# Remodelling a nanobody interface on a DUF5675 domain-containing protein

The target is a DUF5675 domain-containing protein, possibly one domain of a longer chain.

Target: MIRDEIHSGCILSTLTVKGATFQILERPWLDNRPKVSCIPAGVYEATFLERSSSGKYKNVYWLQDVPDRTGILIHNGNIVTHTQGCLLIGDRRGWLSGKPAVLNSRSALHVFTELLNREPLRLTIQGEH

Starting nanobody, numbered sequentially along the chain: QVQLQESGGGLVQAGGSLRLSCAGSGRTFSIKTMAWFRQAPGKEREFVSSIGLSSLRTVYRDSVKGRFTIARDNAANAVYLQMNSLKPEDTAVYYCAADVAGDPDDYWGQGTQVTVSS

Co-folded model of the target and the binder:
């Protein structure tokens, strides 16, 4: 995953896995502040999560051992207000209501989880810290 | 499950001090990070400070550095926010939040009002 489009209000990234390409939207870097910052660059293990304890998240990937953070998921959503530091997945970049966005997020998440066969993955995040 | 309770809010003159406390109950040994946020009327909720409960690493928004101090209470289930040199722009409802290990859901307190008069 390469953070390659930096805005004052969000980050867009290219994610390549098993020859497929996805687009990721994150919050900007704000010193790893809980709920408002993207996470540090680095290598993370992620596991498939069928359902969160509250039921809010279903069929998502859950990043492990993020420094001073918990609950960092790869899940559906389109714009920065849909995340508190999670990775929003889409199949292409665009604009919604004048904000940078990832599009077709539900479909992209489904394709992503099926491509990985719900197996654990190792995610390398590069750029912007 | 984790529940959070803020305390210590109130009315204070500009230049004064307050100490906020956030007490956790339930599975508190699972809390990895605790943070303070604030929200003034008509404004978005904003980050104030955070502390990693194992790492003890602290983070502050720039406007409160040198005035506010976040620390872990040695009683193990609480953090406090010491707010010194208070300004009218610090007036807000202050919320405590927790990141809990093994739980991707968010945990928030109900908030405590801080009012700084000129």
């Amino acid at each position: 995953m390469i953070r390659d489009e930096i805005h004052s209000g969000c980050i867009l990234s290219t994610l390549t896995v098993k020859g497929a390409t996805f687009q990721i939207l994150e919050r900007p870097w704000l010193d790893n502040r809980p709920k408002v910052s993207c996470i540090p660059a680095g290598v993370y293990e992620a596991t498939f999560l069928e359902r969160s304890s509250s039921g809010k998240y279903k069929n998502v990937y859950w990043l492990q051992d993020v420094p001073d953070r918990t609950g960092i998921l790869i899940h559906n959503g389109n714009i920065v207000t849909h995340t508190q530091g999670c990775l929003l997945i889409g199949d292409r970049r665009g604009w919604l209501s004048g904000k940078p966005a990832v599009l077709n997020s539900r479909s992209a998440l489904h394709v992503f989880t099926e491509l990985l066969n719900r197996e654990p993955l190792r995610l390398t995040i590069q750029g912007e810290h | 499950q984790v529940q959070l309770q803020e305390s210590g809010g109130g009315l204070v003159q500009a230049g004064g001090s307050l100490r906020l406390s956030c007490a956790g109950s339930g599975r508190t040994f699972s809390i990895k990070t605790m943070a303070w946020f604030r929200q003034a009327p008509g404004k978005e909720r904003e980050f104030v400070s955070s502390i990693g409960l194992s790492s003890l690493r602290t983070v502050y928004r720039d406007s409160v550095k040198g005035r506010f101090t976040i620390a872990r209470d040695n009683a193990a289930n609480a953090v406090y926010l010491q707010m010194n040199s208070l300004k009218p722009e610090d007036t807000a409802v202050y919320y405590c939040a927790a990141d809990v290990a093994g739980d991707p859901d968010d945990y928030w307190g109900q908030g405590t009002q801080v009012t700084v008069s000129s």

Every structure and outcome described here was computed; none comes from a binding assay.

## CDR3 beside the target's Ser53 and Lys35

The first candidate carried one replacement, p.Asp103Arg, in CDR3. It was a poorer predicted binder than the template, which at this point was the starting nanobody, so the template stayed as it was. In the template, the binder's Asp103 made only slight contact with the target's Ser53, Trp62, Thr70 and Gly71. The model could not place the arginine reliably, so its new contacts cannot be read. The replacement turned a short, negative side chain into a long, positive one, and that reversal of charge may be what this spot tolerated poorly.

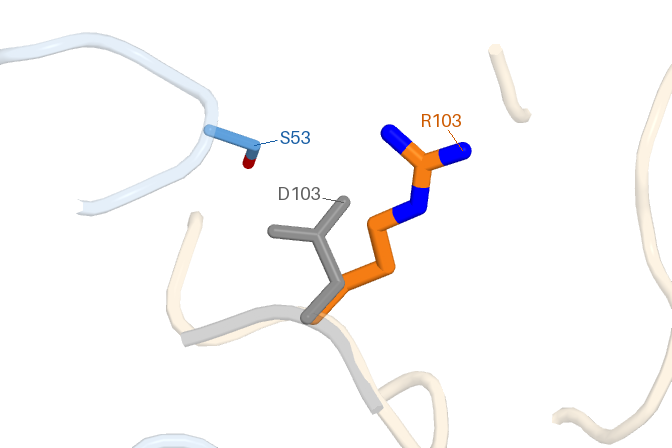
Close-up of p.Asp103Arg near the target's Ser53, with the old side chain in gray, the new one in orange and the target in blue. Only one of the repeated predictions is pictured each time, with dashes for its possible hydrogen bonds; the text goes by what most predictions agree on, which may be fewer bonds.

The next candidate combined two CDR3 replacements, p.Asp99Thr and p.Gly102Thr. By the score it was inferior to the template, and neither change was kept. The binder's Asp99 had formed a salt bridge with the target's Lys35, packed against Thr70 and hydrogen-bonded to that residue's backbone. Gly102 had merely brushed Trp62. Neither threonine was positioned with confidence. Threonine has no charge to offer Lys35, which may account for part of the loss, but the pair was tested together and the shares cannot be separated.

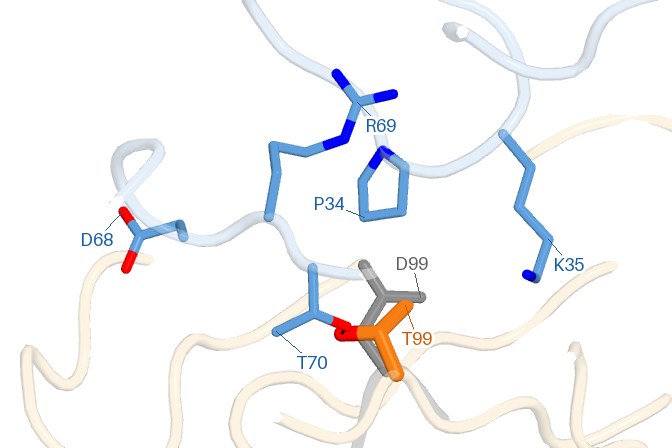
Close-up of p.Asp99Thr with the target's Pro34, Lys35, Asp68, Arg69 and Thr70.

## CDR2 beside the target's Pro34 and Asp68

Attention moved to CDR2 with p.Gly52Tyr. This candidate was predicted to bind far worse, and the template was unchanged. The binder's Gly52 had only grazed the target's Asp68, so there was little contact to lose. The tyrosine had no dependable position in the model. Going from no side chain to a large aromatic one probably crowded a tight part of the interface, though the contacts do not show this directly.

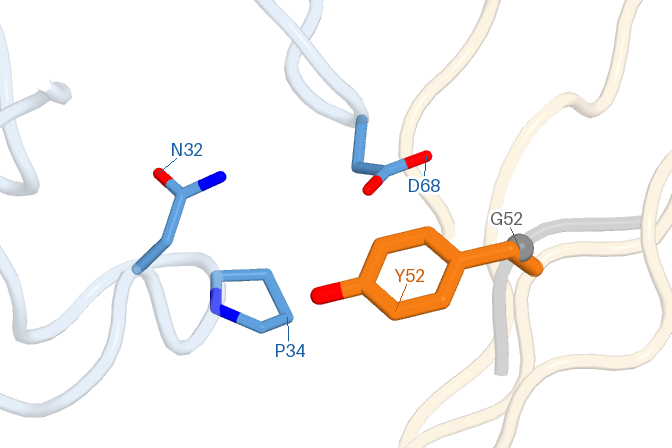
Close-up of p.Gly52Tyr with the target's Asn32, Pro34 and Asp68.

Two more CDR2 replacements came together: p.Ser50Gly and p.Ser55Lys. The result was a far poorer predicted binder, and the template held. The binder's Ser50 had packed against the target's Pro34, while Ser55 had hydrogen-bonded to Asp68. Neither new residue was modelled with confidence. Lysine is positive and might have been expected to suit the negative Asp68, so opposite charge was evidently not enough to rescue the pair. Glycine, for its part, has no side chain to rest on Pro34. Which change did more harm is unknown.

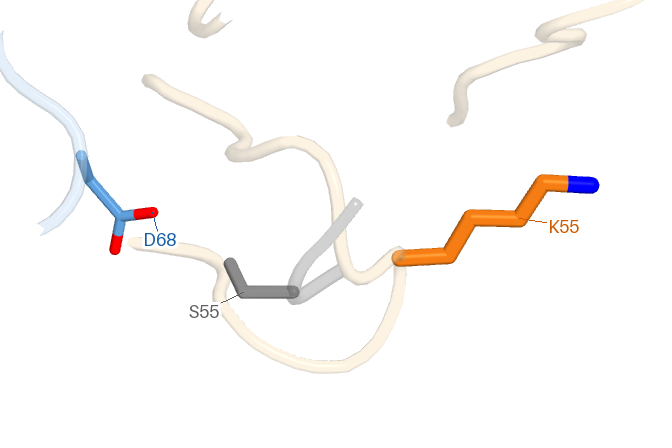
Close-up of p.Ser55Lys near the target's Asp68, with the variant laid onto the earlier design's pose.

## CDR1 and the middle of CDR3

The following candidate paired p.Ala35Glu in CDR1 with p.Gly102Tyr in CDR3. It was predicted to bind better than the template and replaced it, so both changes were carried forward. The binder's Ala35 had scarcely met the target's Pro34; Glu35 packed against Pro34 and formed a salt bridge with the target's Lys35. Tyr102 touched Trp62 as lightly as Gly102 had.

Contacts also shifted elsewhere. The binder's Asp62 gained a salt bridge with the target's Arg33, and Pro104 reached Leu49 and Gly71. In exchange, Asp99 lost its hydrogen bond to the backbone of Thr70, Asp105 lost one to Ser53, and Asp106 lost its salt bridge with Lys35. A negative side chain facing Lys35 is a sensible explanation for the gain, but neither replacement was tested alone, so the credit remains shared.

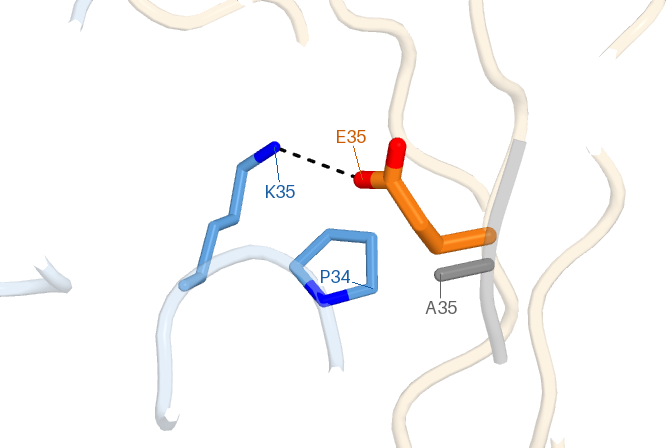
Close-up of p.Ala35Glu with the target's Pro34 and Lys35.

## CDR3 along the target's serine loop and Trp62

The run then returned to position 103 with p.Asp103Asn. The candidate was inferior by the score, and aspartate stayed. In the new template, the binder's Asp103 hydrogen-bonded to the target's Ser53 and packed against it. Asn103 kept the packing but not the hydrogen bond. Because asparagine is nearly the same size as aspartate, the loss probably reflects the missing negative charge, which would also fit the earlier arginine result.

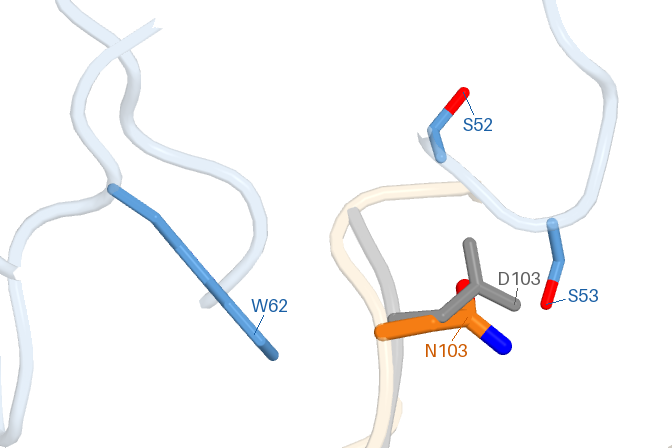
Close-up of p.Asp103Asn with the target's Ser52, Ser53 and Trp62.

Next came p.Pro104Ile together with p.Asp106Gln, both in CDR3. The pair was predicted to bind far worse, leaving the template in place. The binder's Pro104 had sat against the target's Leu49, Ser52, Trp62, Gly71 and Leu73, and Asp106 had packed against Lys35. Neither replacement settled into a trustworthy position. Isoleucine is still greasy, so hydrophobicity alone did not preserve the fit; glutamine gave up the negative charge near Lys35. Either change, or both, could be responsible.

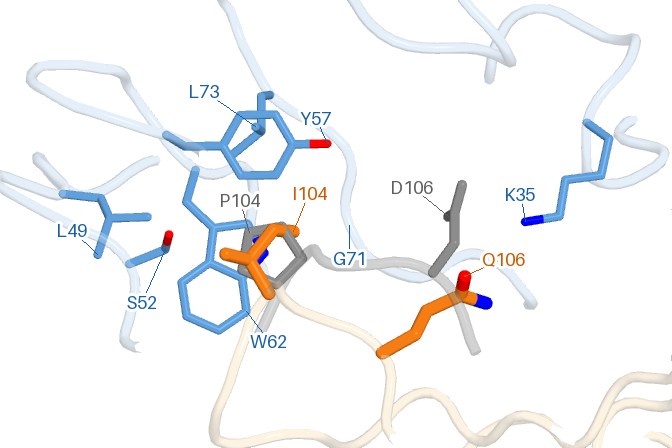
Close-up of p.Pro104Ile and p.Asp106Gln with the target's Lys35, Leu49, Ser52, Tyr57, Trp62, Gly71 and Leu73.

A single replacement followed, p.Asp105Asn. Compared with the template, this was a far poorer predicted binder, and it was dropped. The binder's Asp105 had been among the busiest polar residues in CDR3: it hydrogen-bonded to the target's Ser52 and Ser54 and to the backbone of Ser53 and Ser54, and it packed against Ser54. The model gave no reliable placement for Asn105. Since the two side chains are so close in size, the lost charge is the likeliest reason, perhaps because it weakened this network of hydrogen bonds.

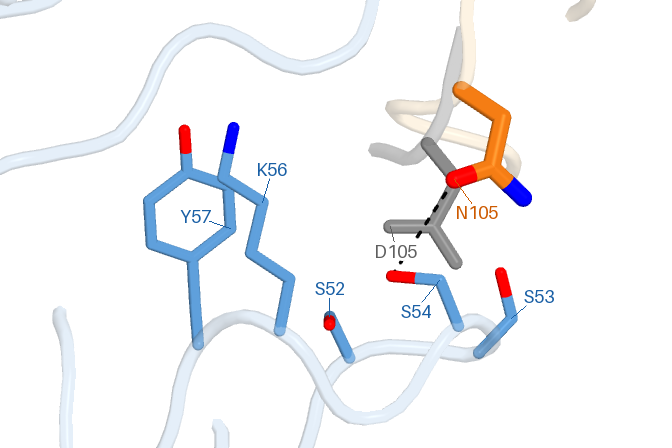
Close-up of p.Asp105Asn with the target's Ser52, Ser53, Ser54, Lys56 and Tyr57.

## The base of CDR3 beside the target's Lys35

At the start of CDR3, p.Ala98Arg was tried. It, too, was predicted to bind far worse, and alanine remained. The binder's Ala98 had made only glancing contact with the target's Lys35, and the arginine could not be placed with confidence. A long, positive side chain beside a positive lysine is likely to be unwelcome through repulsion.

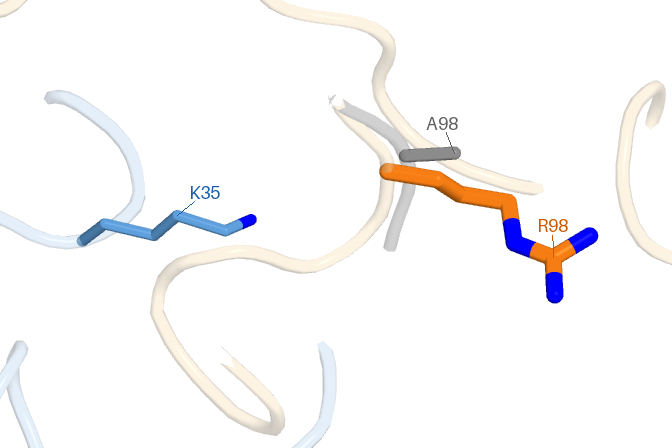
Close-up of p.Ala98Arg near the target's Lys35, with the variant laid onto the earlier design's pose.

## CDR2 position 57 and CDR3 position 99

In CDR2, p.Arg57Asn gave a candidate that scored about level with the template. With no clear gain, it was not carried forward. The binder's Arg57 had formed a salt bridge with the target's Asp68, and Asn57 made a hydrogen bond to the same residue. One polar contact may simply have stood in for the other.

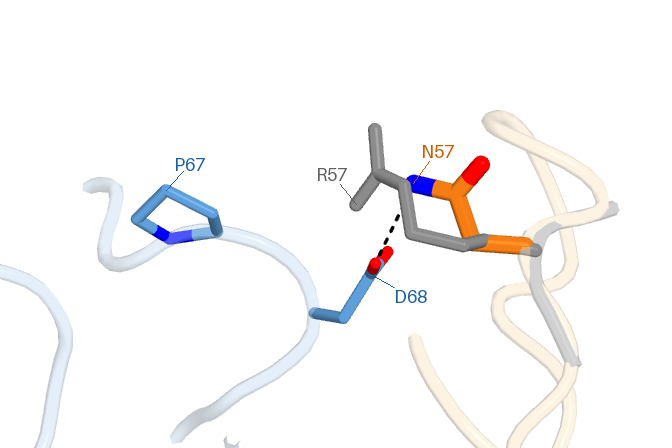
Close-up of p.Arg57Asn with the target's Pro67 and Asp68.

Position 99 was then revisited with p.Asp99Gln. This candidate was superior by the score and became the new template. The binder's Asp99 had held a salt bridge with the target's Lys35 and packed against Thr70. Gln99 gave up the salt bridge, but it packed against both Arg69 and Thr70 and hydrogen-bonded to the backbone of Thr70. Glutamine's greater length, with its polarity retained, probably allowed this broader contact.

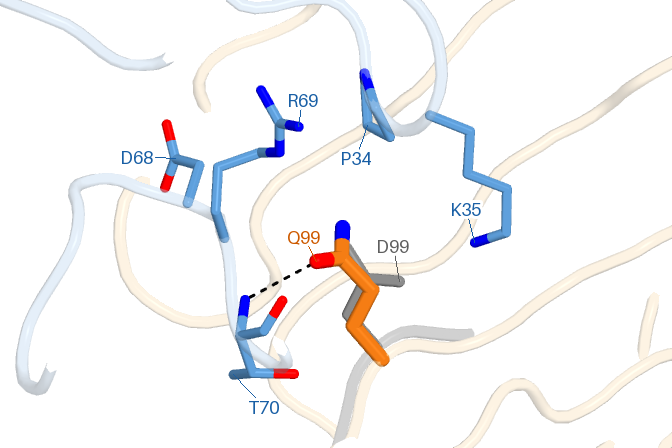
Close-up of p.Asp99Gln with the target's Pro34, Lys35, Asp68, Arg69 and Thr70.

Position 57 came up again, this time as p.Arg57Lys. The candidate was predicted to bind far worse, and arginine stayed. The salt bridge between the binder's Arg57 and the target's Asp68 disappeared, leaving Lys57 in only faint contact. Lysine keeps the positive charge, so charge by itself did not secure this position; the neutral asparagine, which did keep a polar bond to Asp68, had fared better. The loss of one contact may not explain the full size of the drop.

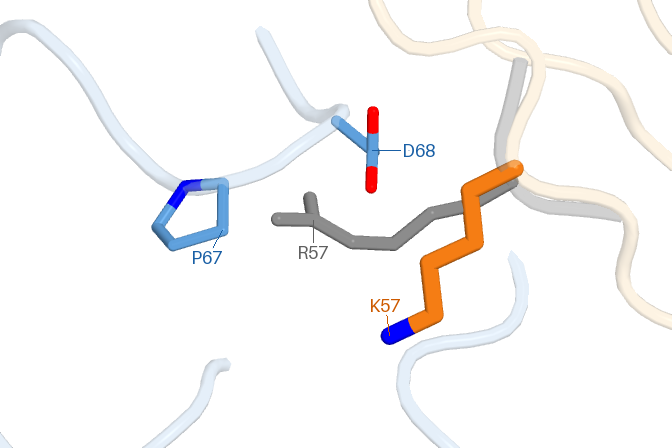
Close-up of p.Arg57Lys with the target's Pro67 and Asp68.

## The heart of CDR3

With p.Pro104Gly, position 104 was tested by itself. The outcome was a far poorer predicted binder, and proline was retained. The binder's Pro104 had touched the target's Leu49, Ser52, Trp62, Gly71 and Leu73, whereas Gly104 had no well-defined position. Glycine has no side chain to fill that hydrophobic contact, which is probably why it failed.

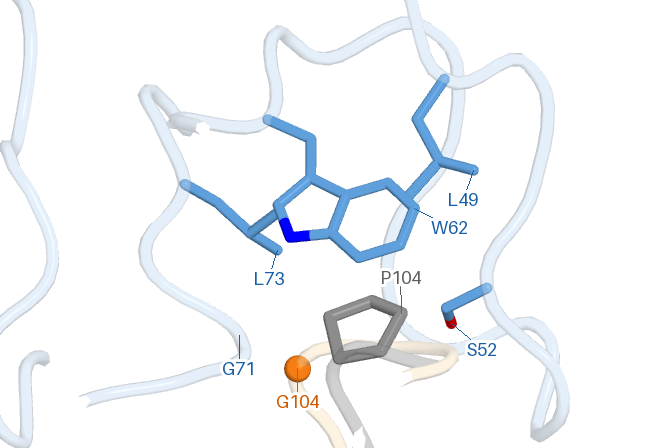
Close-up of p.Pro104Gly with the target's Leu49, Ser52, Trp62, Gly71 and Leu73.

Another pair joined p.Gln99Thr to p.Asp106Gln. It was inferior by a wide margin, so the template kept Gln99 and Asp106. The binder's Gln99 had packed against the target's Arg69 and Thr70 and hydrogen-bonded to the backbone of Thr70; Asp106 had only skimmed Lys35 and Gln84. Both new side chains were left without a confident placement. Threonine is shorter than glutamine and may not reach as far, but the joint test cannot divide the blame.

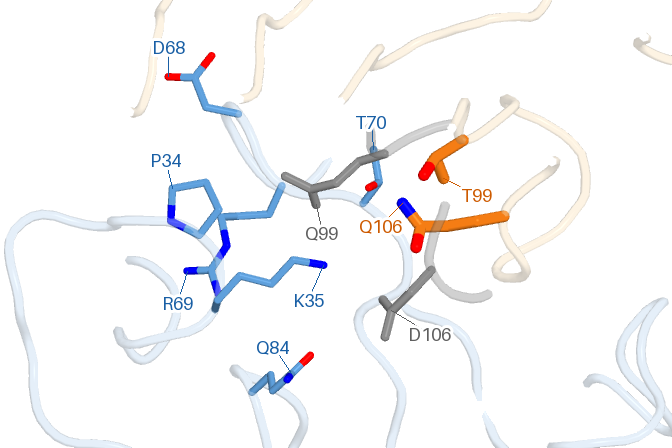
Close-up of p.Gln99Thr and p.Asp106Gln with the target's Pro34, Lys35, Asp68, Arg69, Thr70 and Gln84.

The next candidate spanned two loops, with p.Ser50Pro in CDR2 and p.Asp103Arg in CDR3. It was predicted to bind far worse than the template, and neither replacement was kept. The binder's Ser50 had packed against the target's Pro34. Asp103 had packed against Ser53 and hydrogen-bonded to both its side chain and its backbone. Neither new residue was modelled reliably. Arginine again reversed the charge at position 103, a likely contributor given its earlier failure alone, but the effect of proline was not isolated.

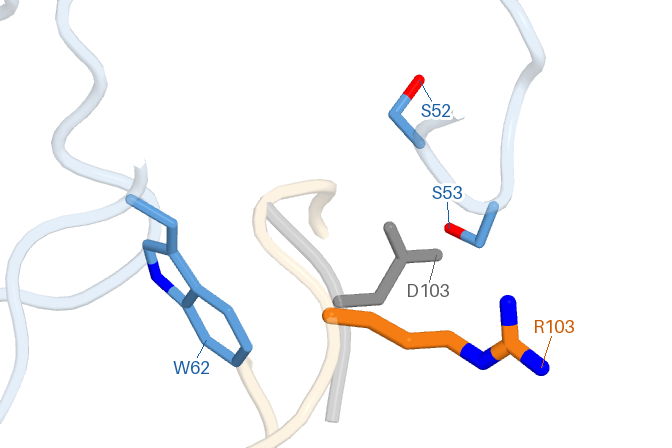
Close-up of p.Asp103Arg with the target's Ser52, Ser53 and Trp62.

In p.Val100Gly, a CDR3 side chain was removed altogether. The candidate was a far poorer predicted binder, and valine stayed. The binder's Val100 had used its backbone to hydrogen-bond to the target's Thr70. Glycine could in principle make the same bond, yet it was not placed with confidence. Its extra flexibility may have made the loop harder to hold in shape, although the contacts cannot confirm that.

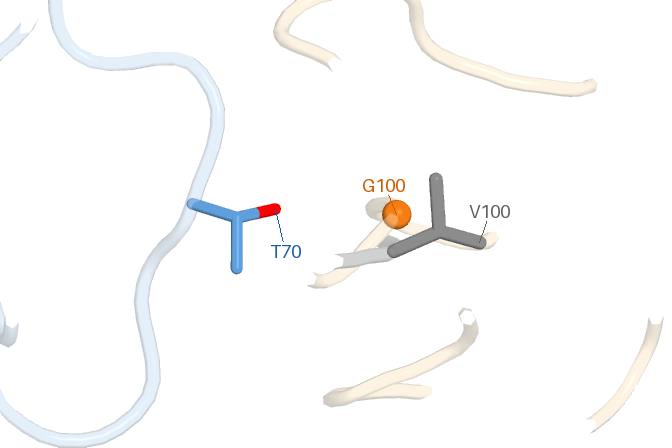
Close-up of p.Val100Gly near the target's Thr70.

Beside it, p.Ala101Tyr was tried. This candidate was predicted to bind better and became the template. The binder's Ala101 had lightly touched the target's Trp62 and Thr70, and Tyr101 did no more. The visible change lay in CDR1, where the binder's Lys32 packed against Asp68 and hydrogen-bonded to the backbone of Val66 and Arg69. Those contacts may have contributed, but nothing recorded at position 101 itself explains the improvement.

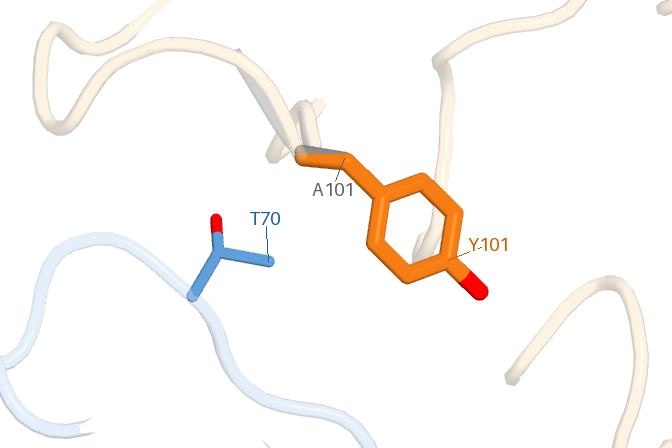
Close-up of p.Ala101Tyr near the target's Thr70.

## The assembled interface

The overall best was this last template, predicted to bind far better than the starting nanobody. It carried p.Ala35Glu, p.Asp99Gln, p.Ala101Tyr and p.Gly102Tyr, and its modelled interface was only moderately confident.

Final design: QVQLQESGGGLVQAGGSLRLSCAGSGRTFSIKTMEWFRQAPGKEREFVSSIGLSSLRTVYRDSVKGRFTIARDNAANAVYLQMNSLKPEDTAVYYCAAQVYYDPDDYWGQGTQVTVSS

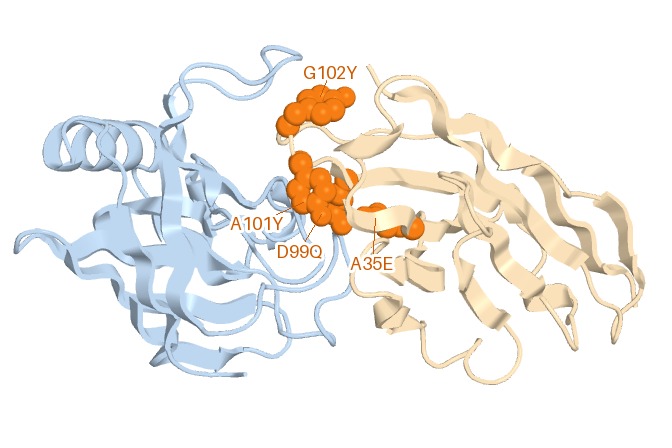
The whole final complex, with the target in pale blue, the binder in pale orange and the side chains that differ from the start as orange spheres.

## What this target wants from a binder

The predictions favor a CDR3 that combines negative, polar and compact hydrophobic residues. Aspartate is preferred at positions 103 and 105, beside the target's serine loop: asparagine failed at both, and arginine also failed at 103. Proline is favored at 104, against Leu49, Trp62 and Leu73; glycine failed there alone, and isoleucine failed in a pair. At 99, glutamine outperformed aspartate, while threonine appeared only in losing pairs. Valine at 100 is worth keeping. Tyrosine at 101 helped for reasons that remain unclear.

Around the target's Lys35, the predictions favor negative charge. Glu35 fits that pattern, though it arrived with Tyr102 and cannot claim the gain alone. Asp106 is best kept provisionally, because glutamine there was tested only alongside other changes. A long, positive residue at 98 is best avoided.

In CDR2, position 57 needs a side chain that makes a definite polar contact with the target's Asp68. Arginine and asparagine managed this about equally well, but lysine did not. Position 52 favors glycine over tyrosine. Serines at 50 and 55 are sensible defaults, since their replacements failed only in combinations.

Several other binder residues, including Lys32, Thr33, Phe47 and Trp108, also contact the target in the final model. They were never varied, so their importance remains an open question.